# Recognizing a sheet face on a Mytilus C1q domain-containing protein

The face of a β-sheet poses an awkward chemical problem. Here, small hydroxyl-bearing side chains lie among broad aromatic rings, so a partner must cover nonpolar surface while satisfying the polar groups it strips of water. The target is a C1q domain-containing protein from the mussel Mytilus, and the binder is a 78-residue minibinder.

Target sequence: MLEKRDTVAFSAYRSSSQTLSNGEIVIFDGAWTNVGKGYERSIGVFKAPNPGLYHLTAVVMSTEGNSLGLNLYHNGLRMTRSYLSGDGYKTGPFDVVILQKGDKVHIESDQIQTIFCNSNRYVTFSGYRIT

Starting binder: DEELAKEIYEEAKEKGVSSMDQLFKFFREKGFSPLNLERRGEKLTVVWFRPTEEGVIVLEVDAKFKDGRVSVEDIRPH

Co-folded model of the target and the binder:
């Protein structure tokens, strides 16, 4: 009930476009927030510092004529598969999932594609511990 | 809380938030990050979160989105 010192929250962003092969991790190379220090910018992976129920999400931009295939992975296993089309910012893969301490999650490409972003840093991978 | 959501709503109206860039900048300057974004027609919903020492504040923003313009219609705790 009183879990204030267990706050875990991260929000990472892309600073520029990234071209990806099938199976390549999307590297969100910057962070707005990294409370609990679970997000590793250099490899694009969130490692849960505490066990709990987590909300995990990506917000991405797709463009006319360019679909995106992006998936949320947990310890090497696909949790959520997403396919996005049309112009604009959209919620990509997301899930609410129980993680153990040290569990790893990341966003992974499932095709040859480019994640488009501009300097505004609105393309993000974020999450927080619910309980 | 309801008071924070109301204060942020009034400030967004006062500052004339009217584009996606302005909406994102406005919330980022207050320490919020996007958690969910959904557009259905002219209705735009963005869920924002911010960590605090008490936990995580989550706000739901409803806006009208048309021709690249945004009008914030409501902000409430999620």
């Amino acid at each position: 009930m009183l879990e204030k010192r267990d706050t875990v929250a991260f929000s990472a962003y892309r600073s520029s476009s990234q071209t990806l092969s099938n199976g390549e991790i999307v590297i969100f190379d910057g962070a707005w927030t990294n409370v609990g220090k679970g997000y590793e910018r250099s490899i694009g992976v969130f490692k849960a510092p505490n066990p709990g129920l987590y909300h995990l999400t990506a917000v991405v931009m797709s463009t006319e004529g360019n679909s995106l295939g992006l998936n949320l992975y947990h310890n090497g296993l696909r949790m959520t598969r997403s396919y996005l089309s049309g112009d604009g910012y959209k919620t990509g893969p997301f899930d609410v999932v129980i993680l153990q301490k040290g569990d790893k999650v990341h966003i992974e490409s499932d095709q040859i594609q480019t994640i488009f972003c501009n300097s505004n840093r609105y393309v993000t991978f974020s999450g927080y511990r619910i309980t | 809380d309801e008071e924070l959501a109301k204060e942020i709503y009034e400030e967004a109206k006062e500052k004339g938030v009217s584009s996606m860039d302005q909406l994102f900048k406005f919330f980022r300057e207050k320490g919020f990050s996007p958690l969910n974004l959904e557009r259905r027609g002219e209705k735009l919903t963005v869920v924002w979160f911010r960590p605090t020492e008490e936990g995580v504040i989550v706000l739901e923003v409803d806006a009208k989105f048309k021709d690249g313009r945004v009008s914030v219609e409501d902000i409430r705790p999620h």

Every structure here, and every gain, loss or tie in binding, is a computed estimate rather than a measurement. Each mutant is made from the running best, and all changes are in the binder.

## The first strand and its surroundings

The first mutant changes D to E at position 21 and L to M at position 35. D21, in the second helix, grazes target N120 and Y122. L35, in the first strand, rests against target H55, T57 and Y128, with a backbone hydrogen bond to T57. The prediction is that the pair weakens binding. No reliable bound structure emerges. Flexible methionine may fill the site less well than leucine, but either change could be responsible.

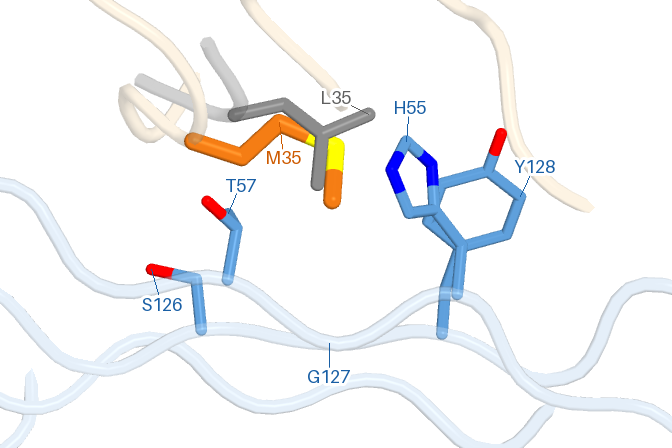
L to M at position 35, with the old side chain gray, the new one orange, and target H55, T57, S126, G127 and Y128 blue. In every panel, a dashed line is a polar contact in that particular model; a bond that most other predictions lack is treated as absent in the text.

The same lightly engaged aspartate and well-packed leucine now change together as D to A at position 21 and L to V at position 35. Against the target, this form is predicted to perform far worse than the running best. Its placement is uncertain, though valine plausibly falls short of the surface that leucine reaches.

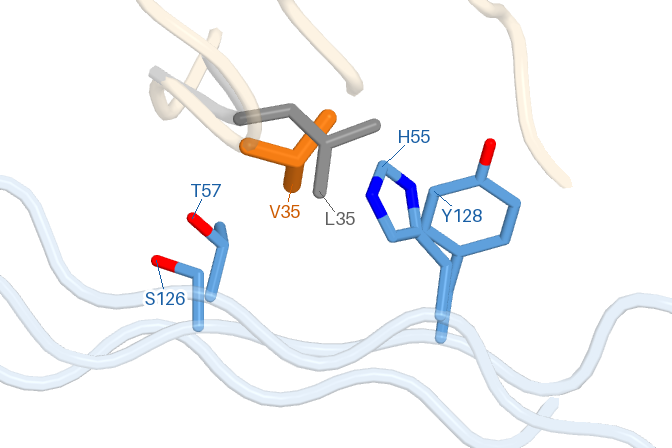
L to V at position 35, with target H55, T57, S126 and Y128.

Another mutant combines M to L at position 20 with E to G at position 54. M20 has no lasting contact with the target, while E54, in a loop, lies against target K4. In predicted binding, the advantage goes to the running best. With no dependable model of the complex, a lost charge attraction or a looser loop remains conjecture.

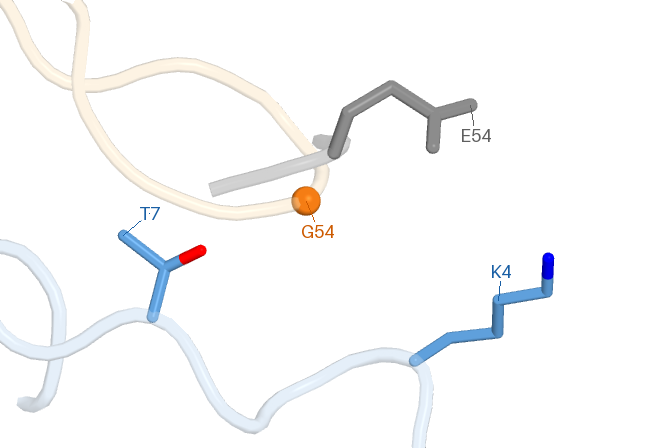
E to G at position 54, with target K4 and T7.

## The second strand

F to Y at position 49 adds a hydroxyl to a ring that sits on target S126 and Y128. The expectation is that this greatly weakens binding. The mutant finds no convincing orientation. A hydroxyl may be costly to bury where a plain ring fits.

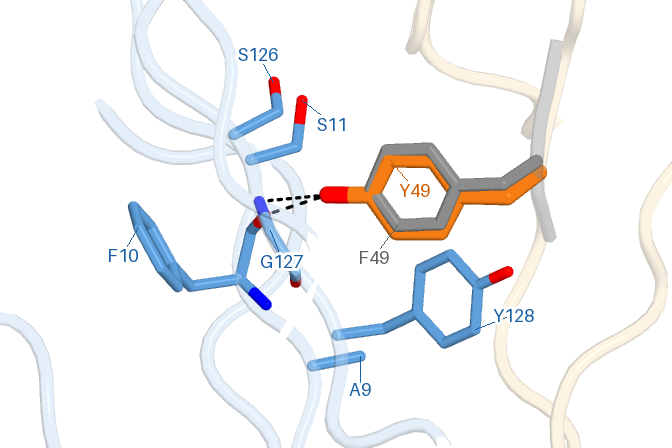
F to Y at position 49, with target A9, F10, S11, S126 and Y128.

P to Y at position 51 replaces a compact residue nestled against target A9, T33 and V35. The tyrosine form is computed to perform far worse than the running best. Its contacts cannot be assigned with confidence, but excess bulk or the loss of proline's backbone restraint could account for the result.

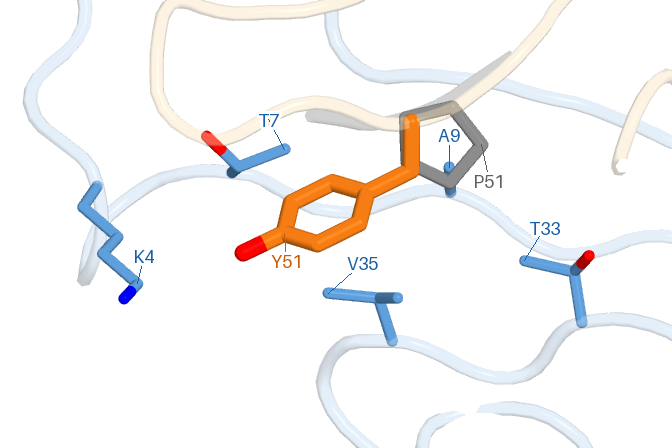
P to Y at position 51, with target A9, T33 and V35.

## Along the first strand, the loop and the helix

The next mutant carries S to F at position 33 and E to D at position 38. S33 hydrogen-bonds to target S11, and E38 has no persistent partner. Compared with the running best, the mutant has the advantage in predicted binding, and both changes are kept. F33 covers target S11, W32 and T33, while D38 hydrogen-bonds to target T91. Binder P34 also gains a backbone hydrogen bond to target S126, and binder L37 meets target V59. Aromatic packing and a better-placed carboxylate may both contribute.

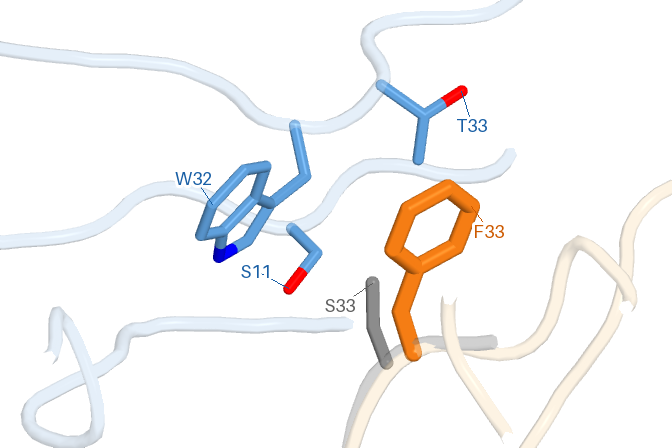
S to F at position 33, with target S11, W32 and T33.

E to N at position 54 removes the charge from a loop residue that now only brushes target E3. The prediction is that binding stays about the same, so the running best stands. N54 leans on target K4, and binder E53 gains a backbone hydrogen bond to target T7, but these loop contacts apparently add little.

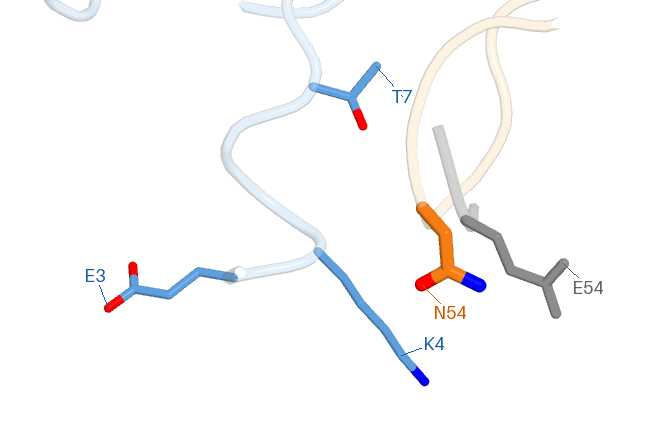
E to N at position 54, with target E3, K4 and T7.

D to E at position 21 is then made alone. In the running best, D21 hydrogen-bonds to target Y122 through both backbone and side chain. Against the target, the glutamate form is predicted to perform worse. E21 only skims Y122. Since the charge is unchanged, the extra methylene probably spoils the hydrogen-bond geometry.

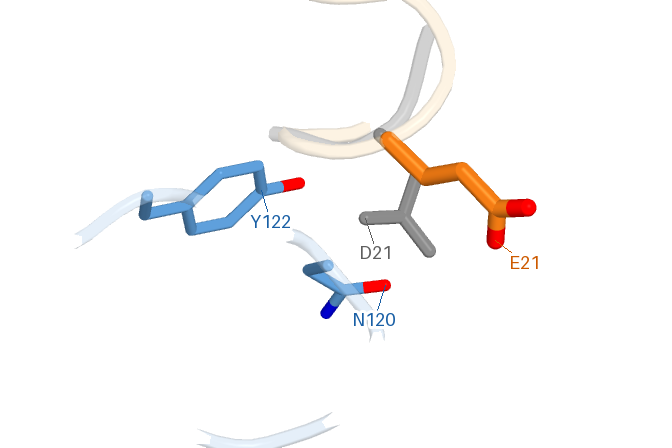
D to E at position 21, with target N120 and Y122.

P to D at position 34 replaces a residue whose backbone hydrogen-bonds to target S126. The computed comparison favors the mutant, which becomes the running best. D34 itself makes only glancing contact with target V59, T124 and S126. Elsewhere, binder R28 bonds to the backbone of target R121 and binder N36 to target H55, while binder L37 leaves target V59. Removing proline may let the strand settle differently, as the aspartate's own contacts do not explain the gain.

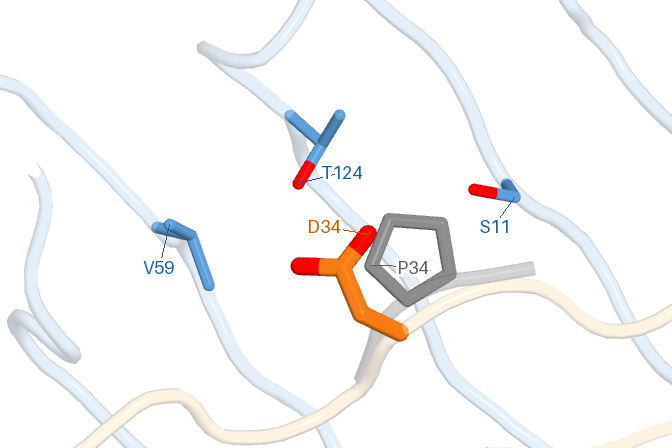
P to D at position 34, with target S11, V59 and T124.

D to T at position 34 replaces that loosely engaged aspartate, and R to T at position 39 replaces an arginine with no stable contact. The expectation is that together they strengthen binding, and both are carried forward. T34 restores the backbone bond to target S126. T39 pairs backbone to backbone with target Y89, bonds its hydroxyl to that residue's backbone, and makes a backbone bond to target K90. The new bonds from binder R28 and N36 lapse, but binder M20 and L37 settle on target Y122 and V59, respectively. Threonine's preference for strands may help at either position.

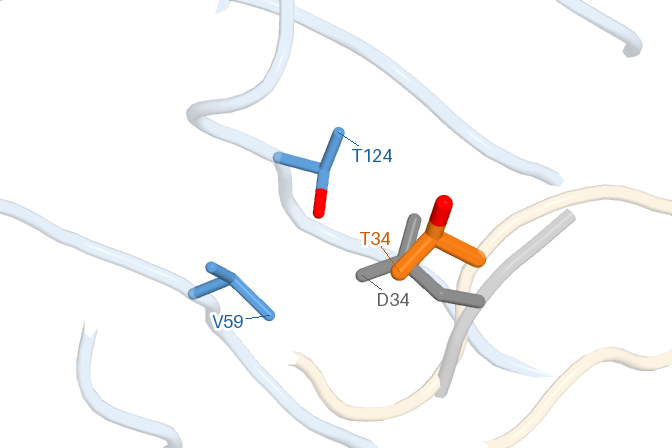
D to T at position 34, with target V59 and T124.

## Around target W32, Y122 and T91

R to I at position 28 alters a helix residue that lies on target W32. The isoleucine form is predicted to perform worse than the running best. I28 still touches W32, so contact alone does not explain the loss. Arginine's flat, positively charged end may suit the electron-rich indole ring better than a hydrocarbon does.

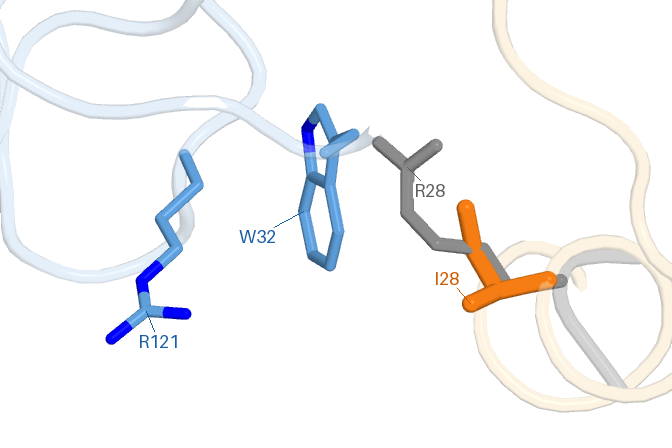
R to I at position 28, with target W32 and R121.

R to I at position 28, beside target W32, is next paired with D to L at position 38. D38 sits against target T91 and hydrogen-bonds to its side chain and backbone. In predicted binding, the running best holds a large advantage. I28 touches target W32 and Y122, but L38 finds no lasting contact. The drop exceeds that for isoleucine alone, which suggests that the polar hold on T91 matters.

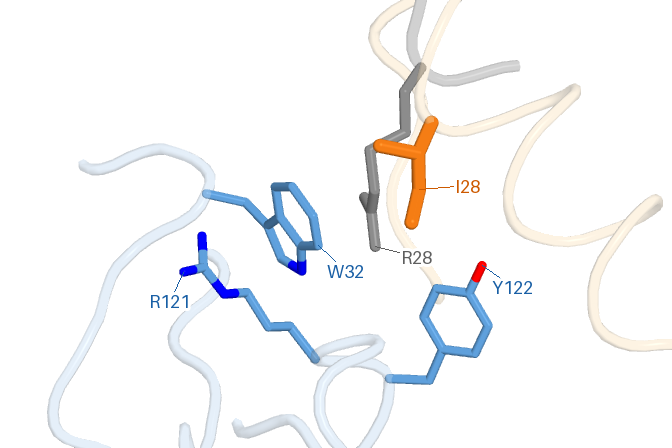
R to I at position 28, with target W32, R121 and Y122.

T to Y at position 34 comes with T to Q at position 52. These threonines make backbone hydrogen bonds to target S126 and T7, respectively. The prediction is that the pair weakens binding severely. Q52 keeps its bond. Y34 gives up S126, spreads over target V59, Y122 and T124, and bonds to the backbone of Y122. Meanwhile binder F49 loses target S11 and Y128, so the added bulk may shift the binder out of place.

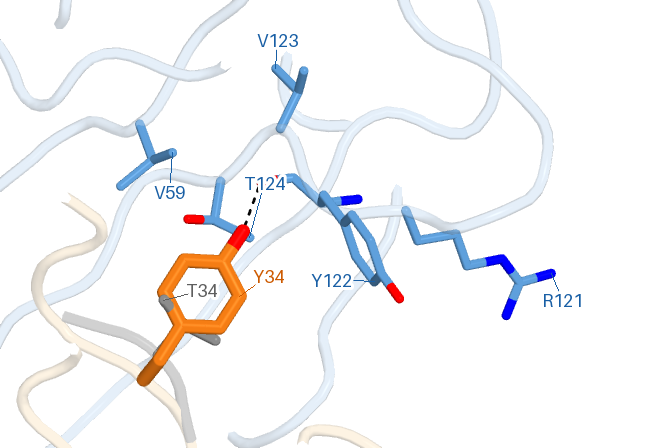
T to Y at position 34, with target V59, Y122 and T124.

N to D at position 36 and D to A at position 38 move a carboxylate along the strand. Both original residues touch target T91, and D38 also hydrogen-bonds to it. Against the target, this form is computed to perform far worse than the running best. D36 bonds to T91, but A38 merely grazes target Y89, and binder F49 slips off target Y128. The relocated acid seems a poor substitute, perhaps because it misses the backbone of T91.

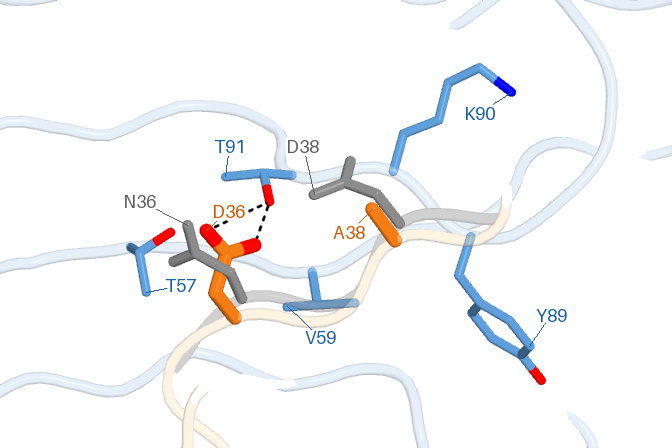
N to D at position 36 and D to A at position 38, with target Y89, K90 and T91.

## The loop and the aromatic contacts

E to D at position 53 shortens a loop residue in faint contact with target K4 and T7. The predicted result is a tie, and the running best is retained. D53 is just as loosely engaged, so side-chain length probably matters little here.

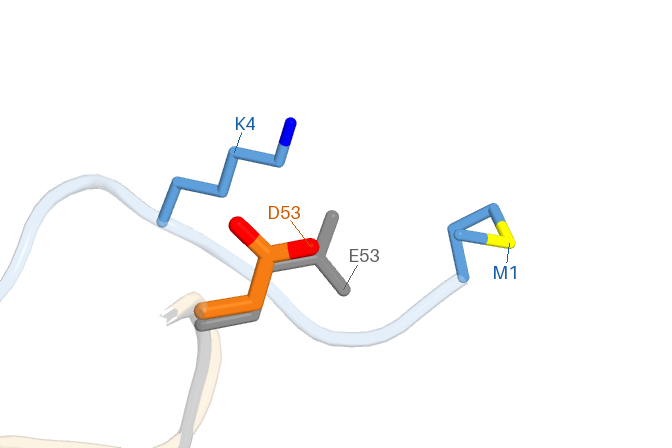
E to D at position 53, with target M1 and K4.

F to L at position 24 and V to I at position 56 alter residues resting on target Y122 and Y128, respectively. The expectation is that the pair weakens binding. Both contacts persist, leaving the cause unclear. Leucine may cover a tyrosine less well than phenylalanine does, or isoleucine may crowd its site.

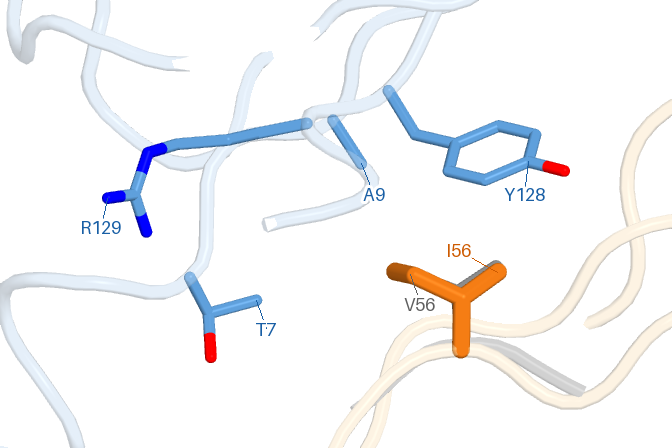
V to I at position 56, with target T7, A9, Y128 and R129.

F to Y at position 49 returns alongside T to H at position 52. F49 now lies against target S11, S126 and Y128, and T52 makes its backbone bond to target T7. This form is predicted to perform far worse than the running best. H52 keeps the bond, while Y49 retains S126 and Y128, loses S11, and hydrogen-bonds to the backbone of target F10. Histidine may contribute, but the earlier result for tyrosine alone suggests that the new bond does not repay burial of the hydroxyl.

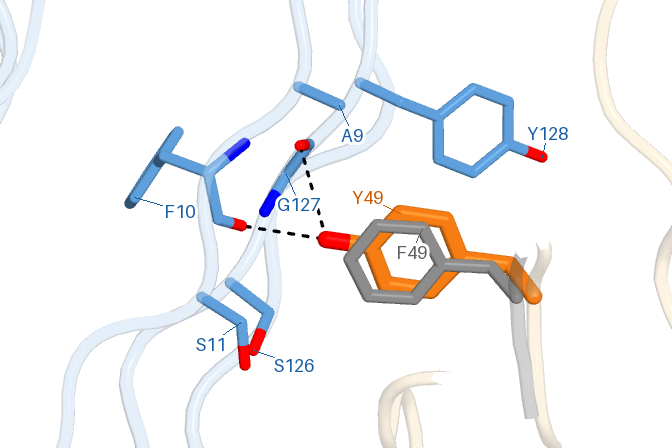
F to Y at position 49, with target F10, S11, S126 and Y128.

F to L at position 24, against target Y122, is also combined with D to N at position 38, which neutralizes the acid bonded to target T91. The computed comparison strongly favors the running best. L24 still meets Y122 and N38 still bonds to T91, although binder L37 loses touch with Y122. A neutral amide may form weaker hydrogen bonds than a carboxylate, but neither change is tested alone.

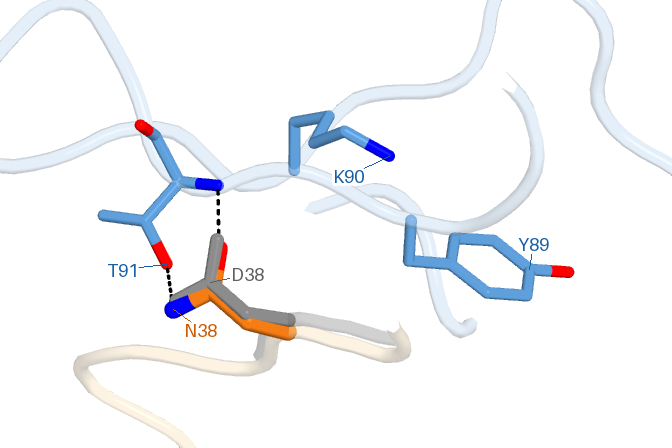
D to N at position 38, with target Y89, K90 and T91.

R to A at position 28 trims the side chain lying on target W32 to a methyl group. The prediction is that this greatly weakens binding. A28 keeps no hold on the target, and binder F49 loses target Y128. Considered with the milder loss for isoleucine, this suggests that reaching the indole helps, and reaching it with arginine helps more.

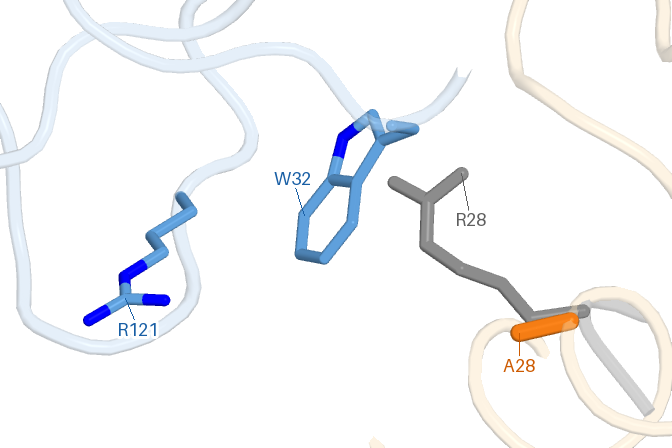
R to A at position 28, with target W32 and R121.

## The interface as a whole

The best design overall carries S to F at position 33, P to T at position 34 (by way of D), E to D at position 38 and R to T at position 39. It is predicted to bind far better than the starting binder, and its interface is modelled with confidence.

Final binder: DEELAKEIYEEAKEKGVSSMDQLFKFFREKGFFTLNLDTRGEKLTVVWFRPTEEGVIVLEVDAKFKDGRVSVEDIRPH

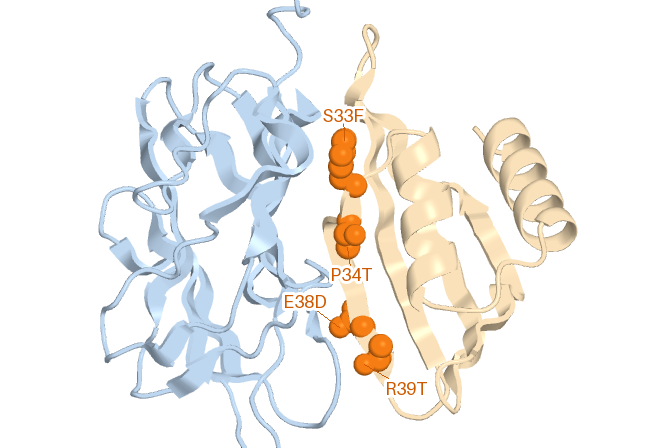
The final complex, with the target pale blue, the binder pale orange, and side chains that differ from the start as orange spheres.

The predictions favor a binder strand, positions 33 to 39, that combines nonpolar packing with short polar side chains. It offers aromatic F33 to target W32, L35 to target T57 and Y128, and L37 to target V59, Y89 and Y122. Compact T34, acidic D38 and hydroxyl-bearing T39 supply hydrogen bonds to target S126 and the stretch from Y89 to T91.

Around that strand, the predictions favor short, acidic D21 and nonpolar F24 beside target Y122, and long, cationic R28 on target W32. They also favor the plain ring of F49 against target Y128 and compact P51 against target A9. Loop positions 53 and 54 tolerate the modest polar changes tried.

They disfavor a longer acid at position 21, a shorter nonpolar residue at 28, and tyrosine at 49 or 51. On the weaker evidence of paired changes, they also disfavor replacing F24 or L35, placing a large ring at 34, or giving up the carboxylate at 38.